# An antibody Fv against a GspE N-terminal domain

The target was a Myxococcia protein containing a type II secretion system GspE N-terminal domain. The site combined a strand surface with neighbouring helices and a loop, mixing charged and hydrophobic side chains.

Target sequence: MNEQQKQELMNWLPEEMRSEEILEQKAEAVGFSLQEYYEILWHAFLESYINEERLLRGADEQALALVPLSLSQRFGILPIDYVEERKFLVIAALHRPTHEEDEFMRTLYKHIPVHDIKLFWARPEAFAKAQALNYQQDI

Starting design: VH: EVQLVESGGGLVQPGGSLRLSCAASGFTISSEWMSWVRQAPGKGLEWVASINPYNGNTDYADSVKGRFTISADTSKNTAYLQMNSLRAEDTAVYYCAREEIITFSADLWGQGTLVTVSS VL: DIQMTQSPSSLSASVGDRVTITCRASQDVRKYLAWYQQKPGKAPKLLIYSASSLQSGVPSRFSGSGSGTDFTLTISSLQPEDFATYYCQQSLKYPPTFGQGTKVEIK

All structures and changes in binding were computed, not measured. H: and L: mark the binder's heavy and light chains, each numbered sequentially, and unprefixed residues are the target's. Each trial edited the template, the best design so far.

## The contacts at Glu85 and Tyr109

Trial 1, L:Leu92Ser, replaced a CDR-L3 leucine that lay against Glu85. Predicted target engagement was reduced relative to the template, and the variant had no reliable pose. Serine was probably too small and polar to cover the glutamate's carbon chain.

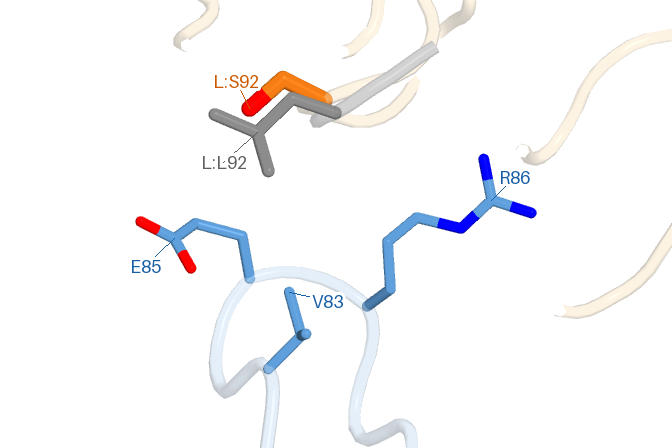
L:Leu92Ser laid onto the template's pose near Val83, Glu85 and Arg86, with the old side chain gray, the new one orange and target residues blue. The close-ups each come from a single predicted structure, whose polar contacts are dashed; some don't hold up in repeat predictions, and the text doesn't count them.

Trial 2, H:Asn55Gln, lengthened a CDR-H2 amide resting on Tyr109. The computed outcome was flat for binding. Glutamine kept the packing and hydrogen-bonded to Tyr109, perhaps too exposed a bond to gain much over water.

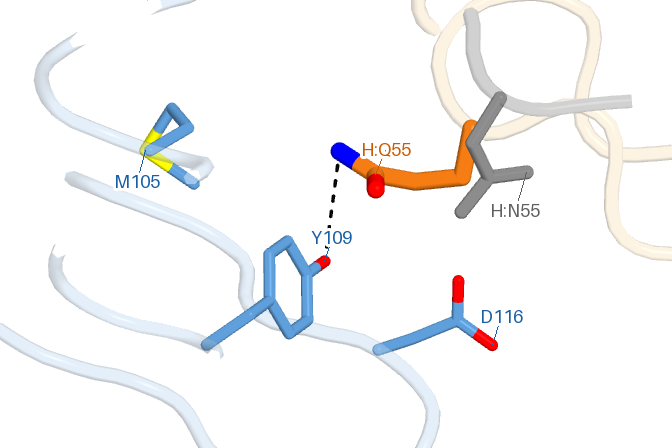
H:Asn55Gln near Met105, Tyr109 and Asp116, with the old binder laid onto the new pose.

## CDR-H3 and the surrounding loops

Trial 3 was H:Asn55Lys + H:Phe104Leu + L:Tyr32Leu. The asparagine had touched Tyr109, the phenylalanine had covered Val83, Arg86 and Phe88, and the tyrosine had grazed Val83. Predicted affinity fell steeply, and no dependable pose emerged. Losing the H:Phe104 ring was a plausible cause, but the edits were not separated.

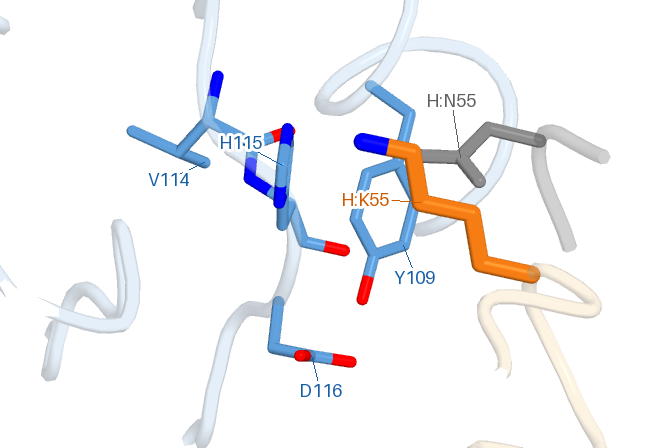
H:Asn55Lys with Tyr109, Val114, His115 and Asp116.

Trial 4 was H:Asn55Gln + H:Ile101Lys + L:Lys93Tyr. The old residues had met, respectively, Tyr109, Phe88 and Lys118, and no steady partner. The variant showed improved predicted binding and became the template. H:Gln55 stayed on Tyr109, L:Tyr93 reached Glu85, and H:Lys101 lay on Phe88 while forming a salt bridge with Asp116. Lysine's greasy stem and charged tip seemed suited to that pair, though this trial could not assign credit.

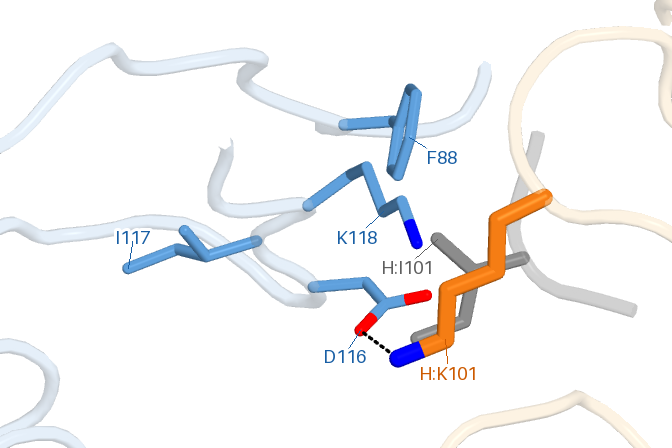
H:Ile101Lys with Phe88, Asp116, Ile117 and Lys118.

Trial 5, H:Gln55Asn + H:Lys101Ile + L:Tyr93Leu, changed those same residues, then contacting Tyr109, Phe88 and Asp116, and Glu85, respectively. In the model, the binder badly underperformed the template. H:Asn55 hydrogen-bonded to Tyr109, Asp116 and the His115 backbone, and L:Leu93 still met Glu85. However, the salt bridge to Asp116 was gone, as was a bond from H:Tyr54 to the Asp102 backbone. The missing charge pair was the likeliest cost.

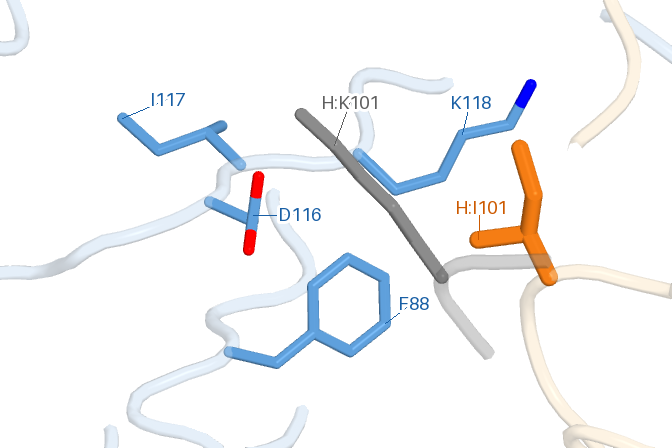
H:Lys101Ile with Phe88, Asp116, Ile117 and Lys118.

Trial 6, H:Trp33Ile, removed a CDR-H1 ring that both packed against and hydrogen-bonded to Asp116. The computed verdict was inconsequential. Isoleucine only brushed Asp116, and H:Ile102 left Phe88. New hydrogen bonds from H:Asn52 to Tyr109 and from H:Tyr54 to the Asp102 side chain, in place of its backbone, may have compensated.

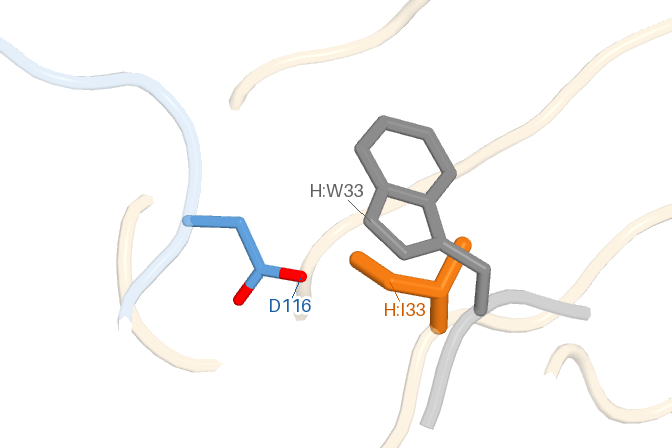
H:Trp33Ile beside Asp116.

## The Asp102 helix, His115 and the light-chain edge

Trial 7 was H:Tyr54Ile + L:Tyr32Leu + L:Tyr93Gly. H:Tyr54 had bonded to the Asp102 backbone and covered Asp102, Met105 and Tyr109, while the light-chain tyrosines had met Val83 and Glu85, respectively. Predicted engagement dropped far below the template's, and the pose was uncertain. Stripping rings from both ends of the interface may have removed too much surface. L:Tyr32Leu had also featured in trial 3, but was never tested alone.

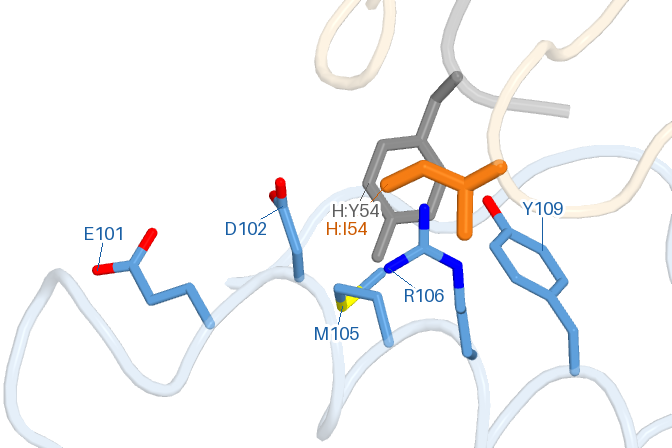
H:Tyr54Ile with Glu101, Asp102, Met105, Arg106 and Tyr109.

Trial 8, H:Asn57Glu, replaced an amide hydrogen-bonded to the His115 backbone. The computed result was level with the template. Glutamate simply leaned on His115, while H:Asn52 picked up a bond to that backbone, which may have evened the exchange.

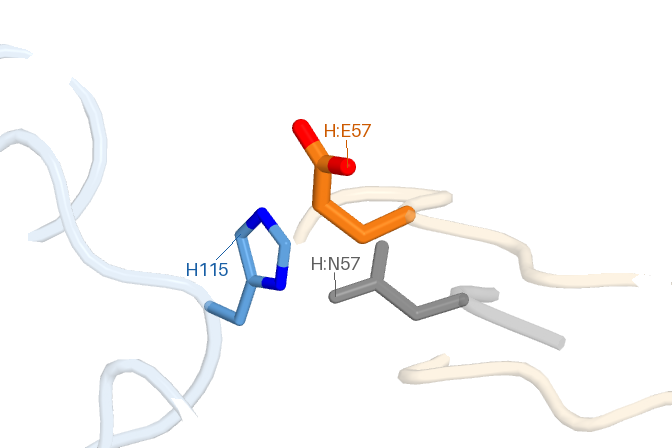
H:Asn57Glu beside His115.

Trial 9, L:Tyr93His, altered the ring lying on Glu85. Modelled affinity was preserved. Histidine made the same contact, suggesting that tyrosine's size and hydroxyl were dispensable.

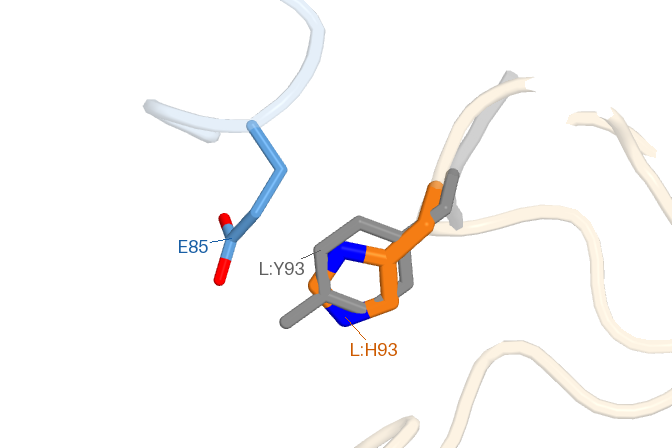
L:Tyr93His beside Glu85.

Trial 10, H:Tyr54Leu, revisited the tyrosine that covered Asp102, Met105 and Tyr109 and bonded to the Asp102 backbone. The variant showed stronger predicted binding and became the template. Leucine sat against Asp102, Met105 and Arg106. Hydrogen bonds appeared from H:Ser30 to Asp102, and from H:Asn52 and H:Gln55 to the backbones of His115 and Val114, respectively. Leucine's shape probably let the neighbouring residues settle closer. Whether isoleucine could do likewise was unknown, since trial 7 had carried other edits.

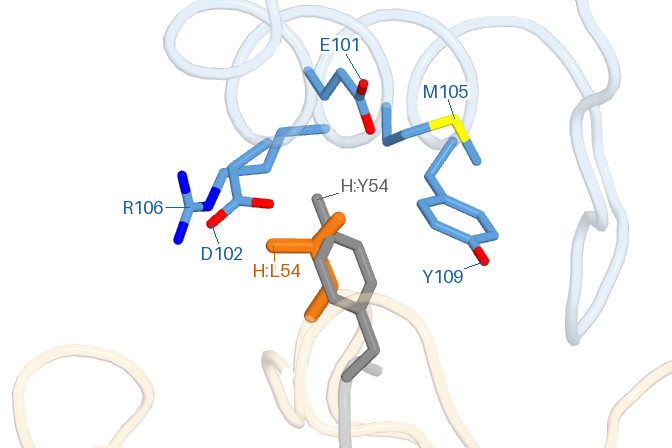
H:Tyr54Leu with Glu101, Asp102, Met105, Arg106 and Tyr109.

Trial 11, H:Asn57His, changed an asparagine that by then only rested on His115. The binder was predicted to outperform the template, and replaced it. Histidine both packed against His115 and hydrogen-bonded to it. A polar ring apparently offered a combination that asparagine and glutamate had not.

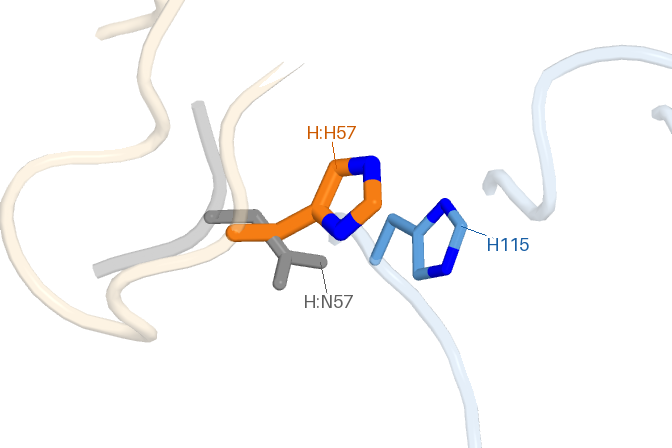
H:Asn57His beside His115.

Trial 12 was H:Asn52Trp + H:Leu54Trp + L:Leu92Lys. The asparagine had bonded to Tyr109 and the His115 backbone, H:Leu54 had met Asp102, Met105 and Arg106, and L:Leu92 had met Glu85. The computed verdict was severely detrimental, with no trustworthy pose. The tryptophans may have crowded CDR-H2 and disrupted its hydrogen bonds, though the light-chain edit could also have contributed.

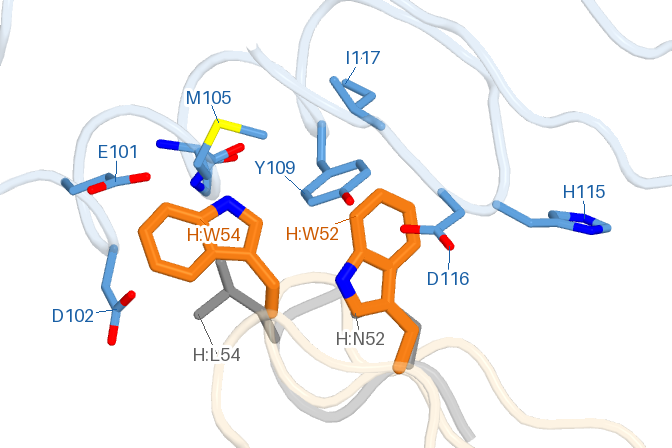
H:Leu54Trp + H:Asn52Trp laid onto the template's pose near Asp102, Met105, Arg106, Tyr109, His115 and Asp116.

## Around Arg86, Asp116 and the flanking acids

Trial 13, L:Ser91Val, changed a residue whose backbone hydrogen-bonded to Arg86. Predicted engagement was comparable to the template's. Valine kept the bond, as might be expected of a main-chain interaction.

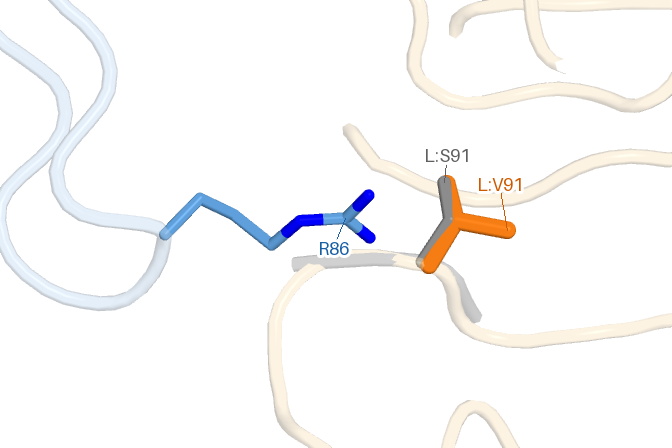
L:Ser91Val beside Arg86.

Trial 14 was H:Lys101Ile alone. The lysine had packed against Phe88, Asp116 and Lys118, paired with the Asp116 charge and bonded to the Ile117 backbone. The computed outcome was strongly negative for binding. Isoleucine still touched Phe88 and Lys118 but could make neither polar interaction. This isolated the lysine's value and suggested that it had driven much of the change in trials 4 and 5.

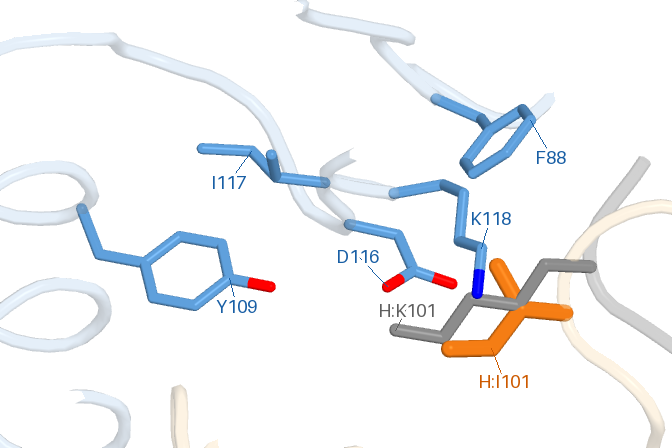
H:Lys101Ile with Phe88, Tyr109, Asp116, Ile117 and Lys118.

Trial 15, H:Ser30Arg, replaced a serine hydrogen-bonded to Asp102. Predicted affinity held steady. Arginine formed a salt bridge with Asp102, but H:Leu54 lost its contact there. The bridge may merely have replaced existing interactions, and nearby Arg106 could have disfavoured added positive charge.

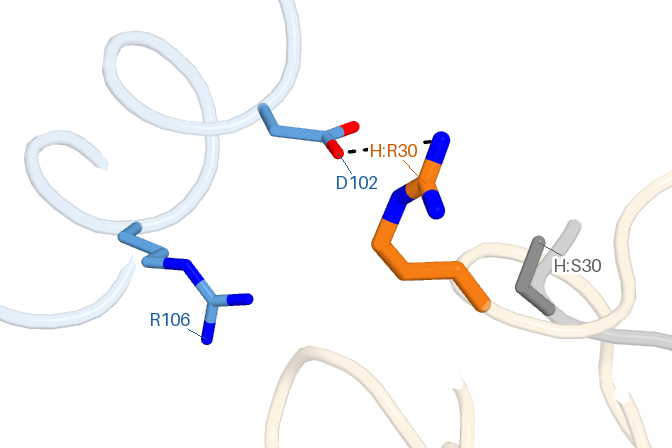
H:Ser30Arg with Asp102 and Arg106.

Trial 16, L:Tyr93Asn, again changed the tyrosine on Glu85. The variant showed essentially unchanged modelled binding. Asparagine kept the contact, so even a ring seemed unnecessary.

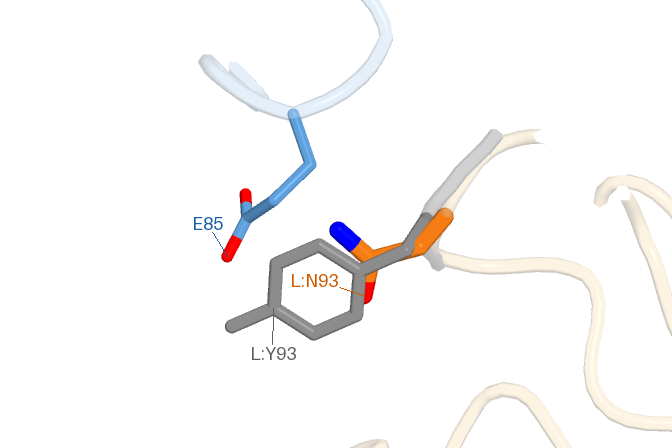
L:Tyr93Asn beside Glu85.

Trial 17 repeated H:Trp33Ile, with the tryptophan now lying against His115 and Asp116 but lacking its earlier hydrogen bond. The binder was predicted to outperform the template, and the edit was kept. Isoleucine packed on Asp116, H:Asn52 bonded to Asp116, and H:Gln55 met His115. With H:Leu54 and H:His57 present, the ring may have become cheaper to lose than in trial 6. The CDR-H2 gains had also appeared in the neutral trial 15, so they did not fully explain the result.

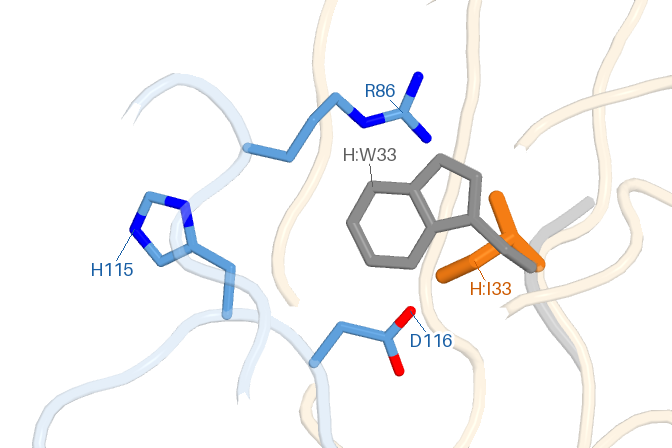
H:Trp33Ile with Arg86, His115 and Asp116.

## The whole interface

The best design came from trial 17 and carried H:Trp33Ile + H:Tyr54Leu + H:Asn55Gln + H:Asn57His + H:Ile101Lys + L:Lys93Tyr. Its predicted binding was far better than the starting design's, and its interface was modelled with confidence.

Final design: VH: EVQLVESGGGLVQPGGSLRLSCAASGFTISSEIMSWVRQAPGKGLEWVASINPLQGHTDYADSVKGRFTISADTSKNTAYLQMNSLRAEDTAVYYCAREEKITFSADLWGQGTLVTVSS VL: DIQMTQSPSSLSASVGDRVTITCRASQDVRKYLAWYQQKPGKAPKLLIYSASSLQSGVPSRFSGSGSGTDFTLTISSLQPEDFATYYCQQSLYYPPTFGQGTKVEIK

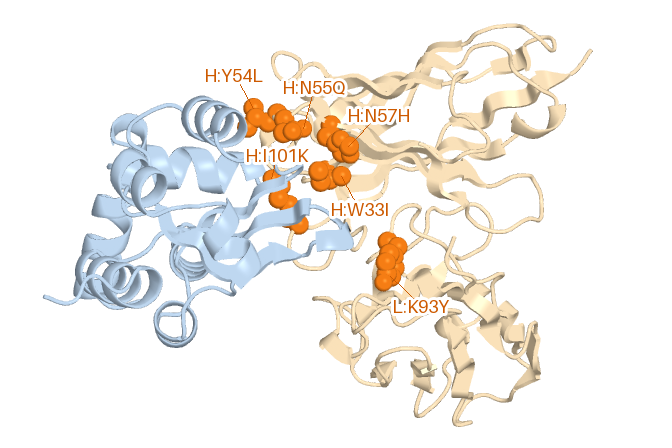
The final complex, with the target pale blue, the binder pale orange and side chains that differ from the start as orange spheres.

The predictions most clearly favoured lysine at H:101, reaching across Phe88 to Asp116 and the Ile117 backbone. They also favoured leucine at H:54 against the Met105 helix, histidine at H:57 against His115 and, with those present, isoleucine at H:33. Around these, H:Asn52 and H:Gln55 bonded to the His115 and Val114 backbones. H:Ile102 and H:Phe104 covered the hydrophobic strand surface, H:Glu99 and L:Tyr94 held Arg86, and L:Arg30 paired with Glu85, though none of these five was edited alone.

Leucine was preferred to serine at L:92, whereas H:30, L:91 and L:93 tolerated the single edits tried. The predictions argued against giving up the H:101 charge or the L:92 packing. Less certainly, because those edits came in groups, they also argued against crowding CDR-H2 with tryptophans or removing several aromatic contacts at once.